Antibody variants against a thioredoxin domain-containing protein

The target is a thioredoxin domain-containing protein from Bacillales: MQAPQFQLKEMSSGVEWSLEQLKGKPVLLTFWASWCPDSSADLVQKNRFYEQMNVDSPLQFVTINVTGRERREEDPEMYVENNNYRFPVLQDEGVDTYRRYKCEGVPSTFIIDEQGDIVAQYGDKASFIDIMQSLQKVNSI

The starting antibody Fv, with each chain numbered sequentially, is: VH: EVTLKESGPALVKPTQTLTLTCTFSGFSVTNFVFQAGWIRQPPGKALEWLANINYADRKDYNPSLKNRLTISKDTSKNQVVLTMTNMDPVDTATYYCARLIFGIPDVWGQGTMVTVSS VL: DIQMTQSPSSLSASVGDRVTITCLASEDIDDELAWYQQKPGKAPKLLIYAADDLHSGVPSRFSGSGSGTDYTLTISSLQPEDFATYYCQQYHALPYTFGGGTKVEIK

Here is the predicted structure of the unmutated complex.
Amino acid sequence: MQAPQFQLKEMSSGVEWSLEQLKGKPVLLTFWASWCPDSSADLVQKNRFYEQMNVDSPLQFVTINVTGRERREEDPEMYVENNNYRFPVLQDEGVDTYRRYKCEGVPSTFIIDEQGDIVAQYGDKASFIDIMQSLQKVNSI
Amino acid sequence: EVTLKESGPALVKPTQTLTLTCTFSGFSVTNFVFQAGWIRQPPGKALEWLANINYADRKDYNPSLKNRLTISKDTSKNQVVLTMTNMDPVDTATYYCARLIFGIPDVWGQGTMVTVSS
Amino acid sequence: DIQMTQSPSSLSASVGDRVTITCLASEDIDDELAWYQQKPGKAPKLLIYAADDLHSGVPSRFSGSGSGTDYTLTISSLQPEDFATYYCQQYHALPYTFGGGTKVEIK
């Protein structure tokens, strides 16, 4: 199943990122909201993984803040700053990308292969280890 | 399914060098999320972490054993190799290899018994 | 090195009992703690990571709690298959270290 396209601004740089530009590389994509406790617990572990990734890793680690589910416009940026998160944050257009990915809540995690196909997805109950185990299969021999 | 198998049991004499191999099946040691390690357990005692190696060949060693341990990958055989010099009877233990996620061994080998005696 | 002090070292309990095992870290480990079950002659099996996250396939009677330096593994209703030795492990800082273990015996 081909992953829905997006073209969204990255929060810190303002540069637009698109899924099309990421083709040829595996993508770990996470949808989140700043107020959600499950989203926060998930992002802590993912940020630790991100900070330890090798610079040569082919994996594209990308997150989307679901702006249409935020309470205040400034909350996502304050949240990222307060938690010292270093991963890329793309800003959804309200809930547009969230809906096109058919997310059932936050956090939602998608693994997208080098061809742009969704090969796994997880809701708010998935463990970080389960997600990492699935990520391994994208680049298996 | 990912499985790991340590080389067979070993009997070594004091001062000799131990070499153990861990063969991965269903998972490549060249995978960009690869991380593995070695943990040992003396009979009836607690687990002790020895060494880790990851995709980018970053290596971490238990400082209490640092001068005695070497960890490496053999990508042609899909193996991780542990070498431990100057073996002593206190090193008698079951040696496990493990696949790690963030320092957490989530897949373990069956373990291999290493006995050090004269 | 971060020392992990586990208590009790052993305990005996009946099927259906609530069992609690504690693990104290010598410094704050920021919830980077895992629990393992090991049966005789077998490799350890991951039960819980990140202090309170249940690993896939682990029965819901197992739970973890705690923060900072104090962590707890709880078995809400002990079953015969829970006879084992339990270990905590911190993965906050190298060297990664394990607790001394708690042997759980079923009466």

Every structure and binding outcome here comes from prediction, and none has been measured.

1. We begin with heavy-chain A56H, in CDR-H2, where the alanine rests against Asn54 in a target loop. The edit is predicted to hurt binding compared with the starting design, which remains the running best. The variant has no reliably placed complex, so we can only suspect that an imidazole ring fits poorly where a methyl group sat.

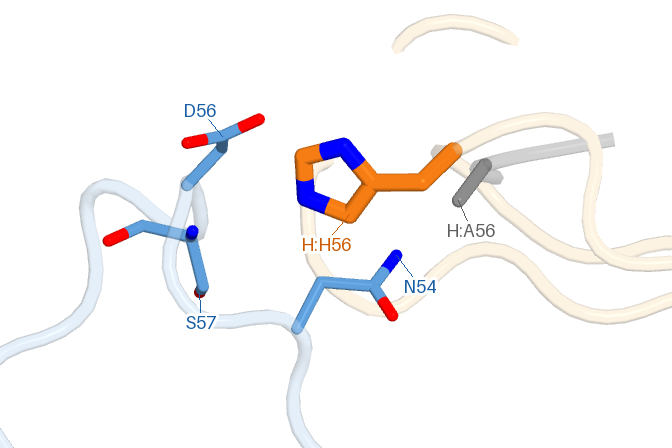
Heavy-chain A56H, with the old side chain gray, the new one orange, and target Asn54, Asp56 and Ser57 blue. Only one of the repeated predictions is pictured each time, with dashes for its possible hydrogen bonds; the text follows the consensus of the predictions, so the two can differ.

2. Heavy-chain I101M changes a CDR-H3 isoleucine that nestles against the target's helical residues Ile129, Met132 and Gln133. Set against the running best, the prediction comes back worse. The new contacts are uncertain. Methionine is also hydrophobic, so the likely issue is shape: a long, flexible chain replaces a compact, branched one.

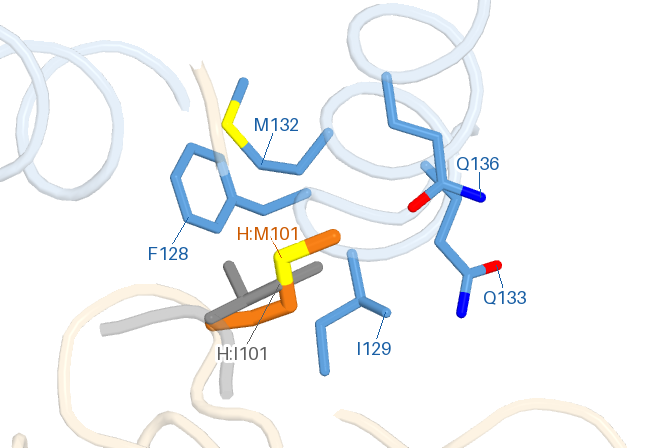
Heavy-chain I101M beside target Ile129, Met132 and Gln133.

3. Light-chain S56L, in CDR-L2, replaces a serine that just grazes target Asp130. It yields a binder expected to grip the target less firmly than the running best. No dependable binding arrangement emerges, but leucine cannot hydrogen-bond through its side chain and is plausibly a poor neighbor for a carboxylate.

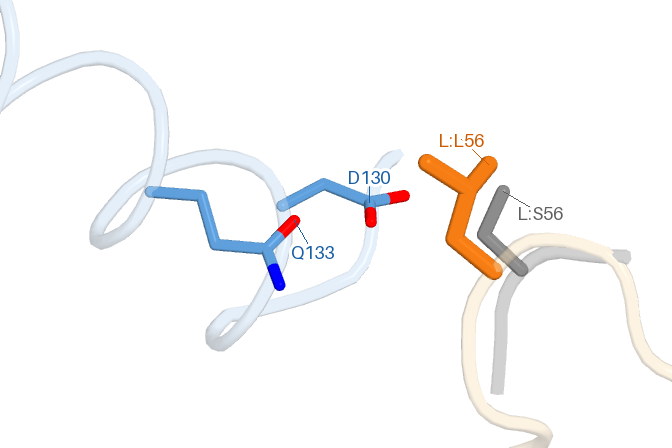
Light-chain S56L, laid onto the earlier design's pose, near target Asp130 and Gln133.

4. Heavy-chain F102E puts an acid in CDR-H3, where phenylalanine lies against target Arg48, Phe49 and Gln52. Seemingly, this variant's predicted affinity is about the same as that of the running best, and we keep the starting design. The glutamate touches target Phe128, and heavy-chain Tyr55 picks up target Met53. Meanwhile, target Arg48 loses its salt bridge to light-chain Asp30 and its packing with light-chain Glu32. These gains and losses may roughly cancel.

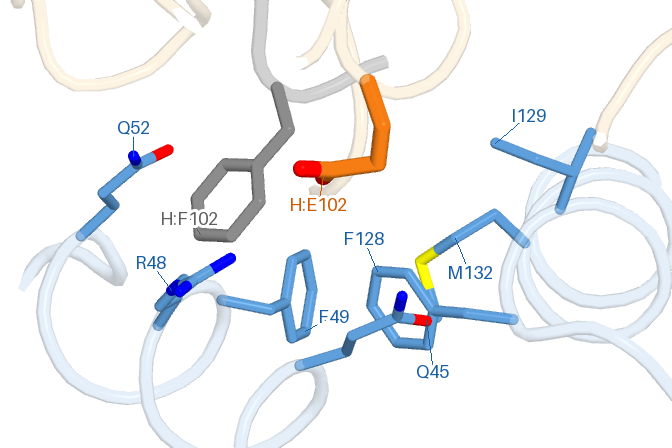
Heavy-chain F102E among target Arg48, Phe49, Gln52 and Phe128.

5. Heavy-chain A56T returns us to the alanine touching target Asn54. With this edit, the modelled complex seems more loosely bound than the running best, and its geometry is unresolved. Threonine is smaller than histidine, yet both are larger and more polar than alanine, which suggests that this spot prefers a very small, nonpolar side chain.

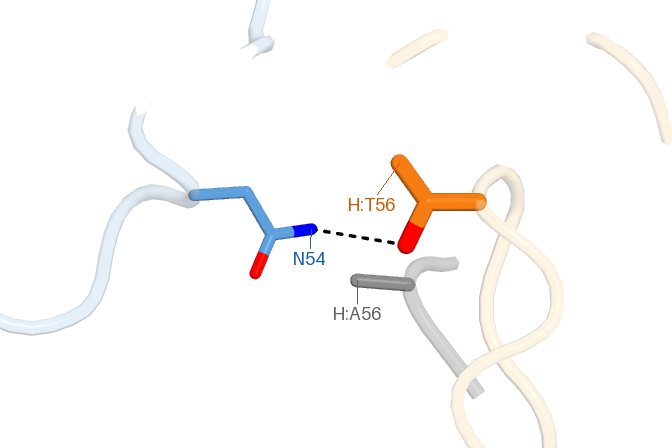
Heavy-chain A56T next to target Asn54.

6. Let's talk about heavy-chain F32P, in CDR-H1, where the phenylalanine sits among target Pro26, Pro58, Leu59 and Leu135. It hurts predicted binding relative to the running best. We have no trustworthy structure to inspect, but proline probably covers much less of this hydrophobic patch, and its constrained backbone may also distort the loop.

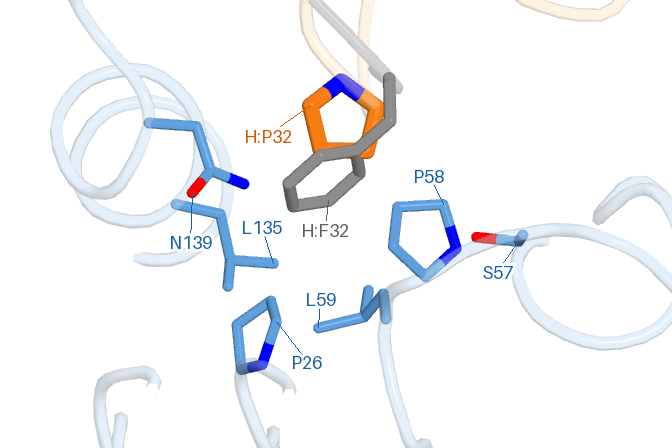
Heavy-chain F32P with target Pro26, Pro58, Leu59 and Leu135.

7. Heavy-chain R99Y, at the base of CDR-H3, replaces an arginine that leans on target Gln136 and hydrogen-bonds to it. With the running best as our reference, the computed result is worse. The antibody cannot be placed with confidence. One possibility is that a broad, rigid ring is awkward in a space where arginine can bend.

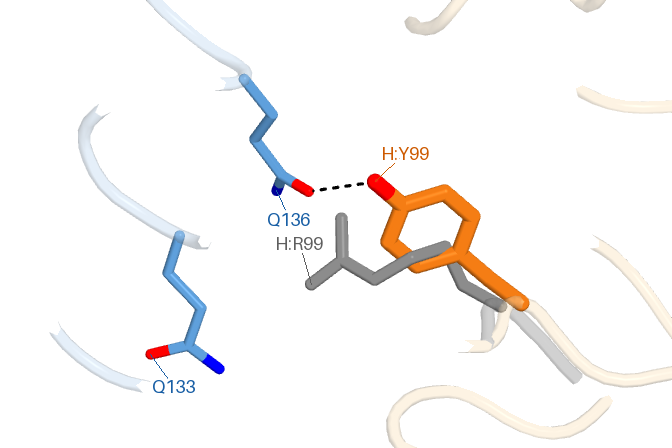
Heavy-chain R99Y near target Gln133 and Gln136.

8. Heavy-chain I101R revisits the isoleucine lying along target Ile129, Met132 and Gln133. The resulting binder is predicted to hold the target less firmly than the running best. Its contacts cannot be read reliably, though pressing a charge against this largely nonpolar surface is likely costly. Like methionine, arginine also gives up isoleucine's compact shape.

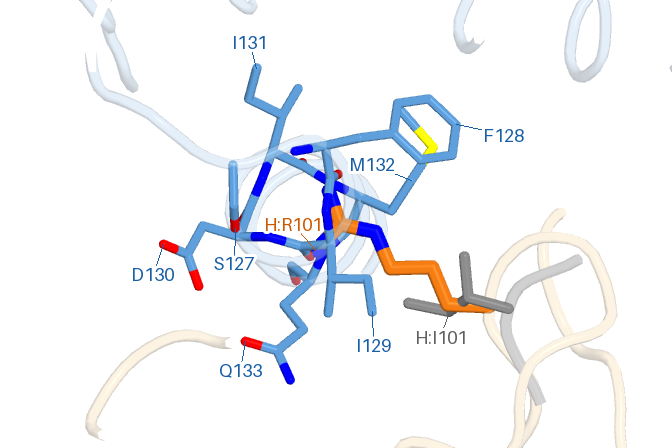
Heavy-chain I101R, laid onto the earlier design's pose, beside target Ile129, Met132 and Gln133.

9. Heavy-chain Q35L changes a CDR-H1 residue that makes no lasting contact with the target. The variant's computed affinity appears higher than that of the running best, so we carry this edit forward. Leucine makes no lasting contact either, so contacts do not explain the gain. It may improve packing within the antibody and support the binding loops.

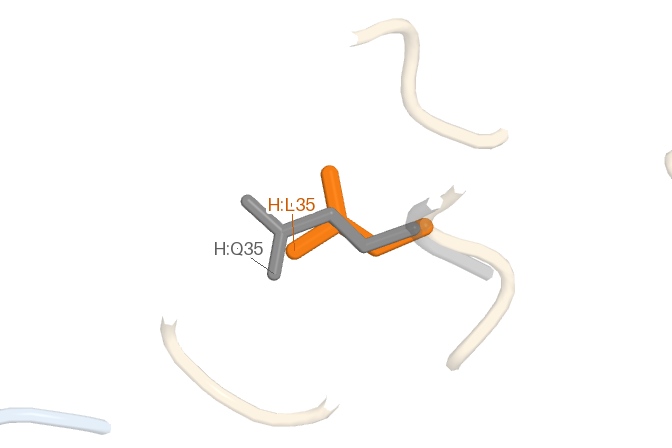
Heavy-chain Q35L, with no target residue close enough to be drawn.

10. On that background comes heavy-chain R99S, replacing an arginine that now only brushes target Gln133 and Gln136. With this edit, the predicted complex seems more tightly bound, and the design becomes the running best. Serine scarcely reaches target Gln136, so no new contact accounts for the result. Taken with the tyrosine variant, it suggests that less bulk suits this position, although the two are tested on different backgrounds.

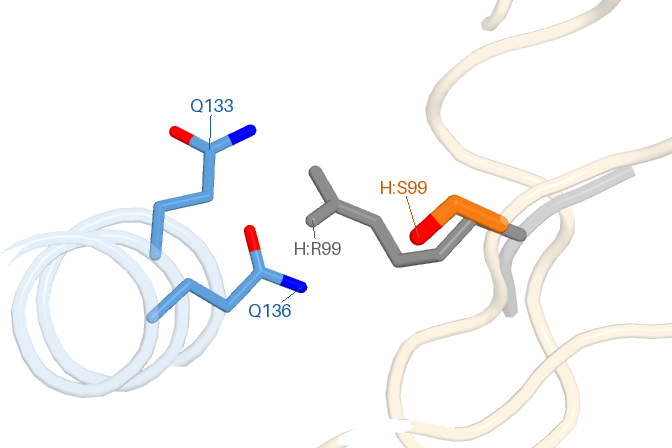
Heavy-chain R99S near target Gln133 and Gln136.

11. Let's turn to heavy-chain F32L, where the ring currently meets target Pro26, Pro58 and Leu59. The edit is expected to weaken binding, so the running best stands. Leucine keeps target Pro26 and Leu59 and reaches Ser140, but lets go of Pro58. Elsewhere, heavy-chain Ile104 parts from target Ile129. Hydrophobic character alone appears insufficient here, and the ring's broad face probably matters.

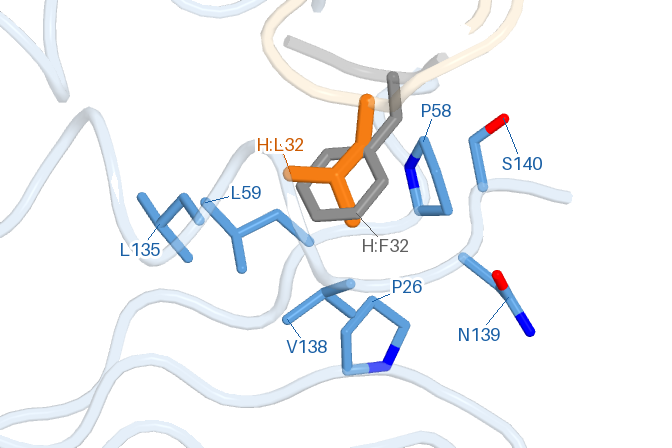
Heavy-chain F32L among target Pro26, Pro58, Leu59 and Ser140.

12. Heavy-chain N31D, in CDR-H1, alters an asparagine that hydrogen-bonds to the backbone of target Gln136. Against the running best, the prediction is far worse, with no convincing bound arrangement. Aspartate has nearly the same shape, but adds a negative charge and lacks the amide's hydrogen-bond donor. If the partner is a backbone carbonyl, an attraction would become a repulsion.

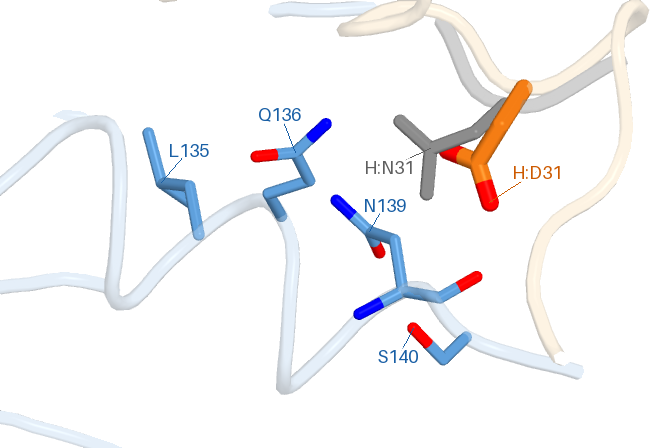
Heavy-chain N31D beside target Leu135, Gln136, Asn139 and Ser140.

13. Heavy-chain N31S puts serine in place of that same asparagine at the backbone of target Gln136. This yields a binder whose modelled grip is less firm than that of the running best. Serine only skims target Gln136, and heavy-chain Ile104 loses touch with target Ile129. A hydroxyl can donate a hydrogen bond, but this one probably falls short, so both reach and chemistry seem to count.

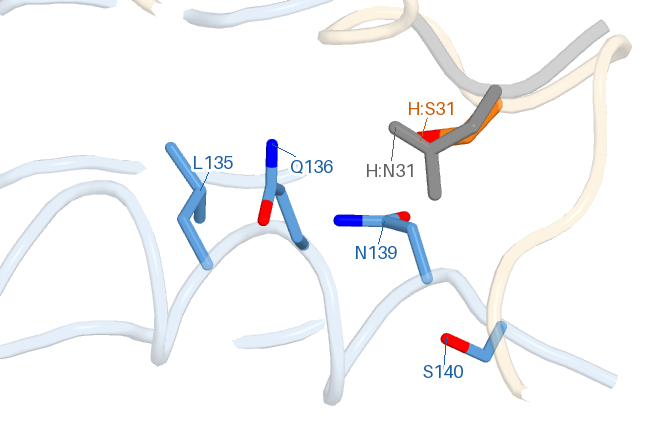
Heavy-chain N31S beside target Leu135, Gln136, Asn139 and Ser140.

14. Heavy-chain F102L changes the ring that contacts target Arg48, Phe49 and Gln52. This variant's predicted affinity is far higher, and it takes over as the running best. Leucine retains target Arg48 and Phe49 while trading Gln52 for Phe128. Elsewhere, heavy-chain Phe32 gains target Leu135, heavy-chain Val33 gains target Phe49, and heavy-chain Asn54 hydrogen-bonds to the target's own Asn54. A smaller hydrophobic residue may let the whole antibody seat better. Glutamate also reaches target Phe128, but its charge presumably suits that surface less well.

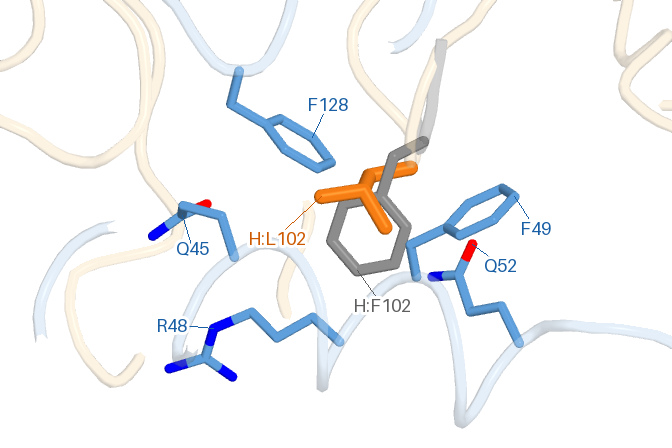
Heavy-chain F102L among target Arg48, Phe49, Gln52 and Phe128.

15. Heavy-chain F32M replaces a phenylalanine that now spans target Pro26, Pro58, Leu59, Leu135, Val138 and Ser140. With methionine, the computed complex seems more loosely bound, and the running best is unchanged. Every partner except target Ser140 is retained, so the contacts explain little. A flexible chain may simply fill this patch less snugly than a flat ring.

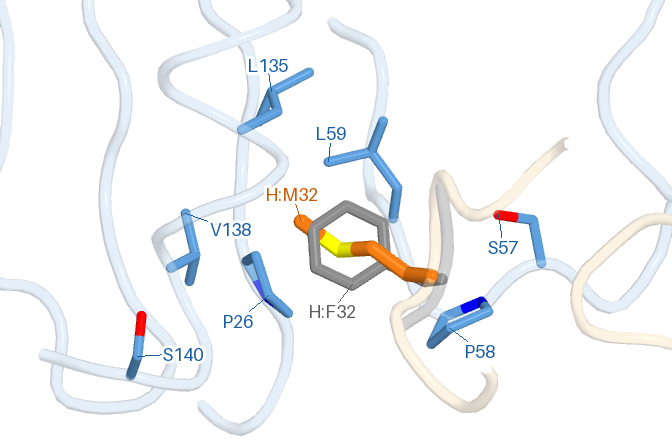
Heavy-chain F32M with target Pro26, Pro58, Leu59, Leu135, Val138 and Ser140.

The best overall is design 14, which combines heavy-chain Q35L, R99S and F102L and is predicted to bind far better than the start: VH: EVTLKESGPALVKPTQTLTLTCTFSGFSVTNFVFLAGWIRQPPGKALEWLANINYADRKDYNPSLKNRLTISKDTSKNQVVLTMTNMDPVDTATYYCASLILGIPDVWGQGTMVTVSS VL: DIQMTQSPSSLSASVGDRVTITCLASEDIDDELAWYQQKPGKAPKLLIYAADDLHSGVPSRFSGSGSGTDYTLTISSLQPEDFATYYCQQYHALPYTFGGGTKVEIK

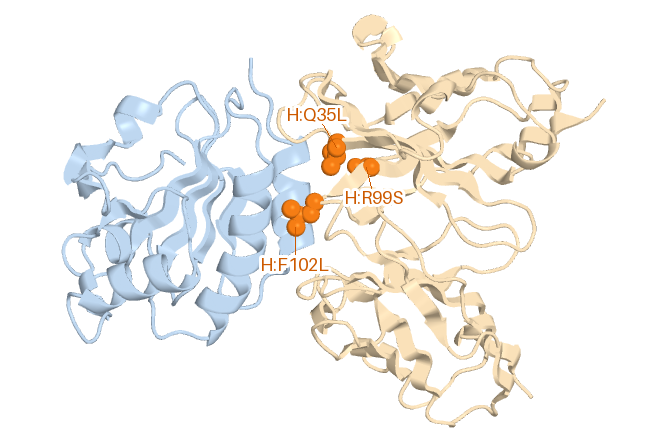
The whole final complex, with the target pale blue, the binder pale orange, and side chains that differ from the start as orange spheres.

So what does this target want from a binder? The predictions favor hydrophobic side chains matched in shape to each patch. Heavy-chain Phe32 covers the surface around target Pro26, Pro58, Leu59 and Leu135, where it outranks proline, leucine and methionine. Heavy-chain Ile101 meets target Phe128, Ile129 and Met132, and is preferred to methionine or arginine. At heavy-chain position 102, against target Arg48, Phe49 and Phe128, leucine gives the largest predicted gain.

Around these, the favored design makes polar contacts. Heavy-chain Asn31 hydrogen-bonds to the backbone of target Gln136 and Val138, and light-chain Ser56 bonds to target Asp130. Light-chain Asp30 and Glu32 form salt bridges with target Arg48, light-chain Tyr49 engages target Ser127 through Ile129, and heavy-chain Asp106 bonds to target Gln133, although no edit tests these acids or the tyrosine.

In supporting roles, the predictions favor leucine at heavy-chain position 35 and small residues at heavy-chain positions 56 and 99. They argue against enlarging heavy-chain Ala56, placing leucine beside target Asp130, or shortening heavy-chain Asn31, and most strongly against turning that asparagine into an acid.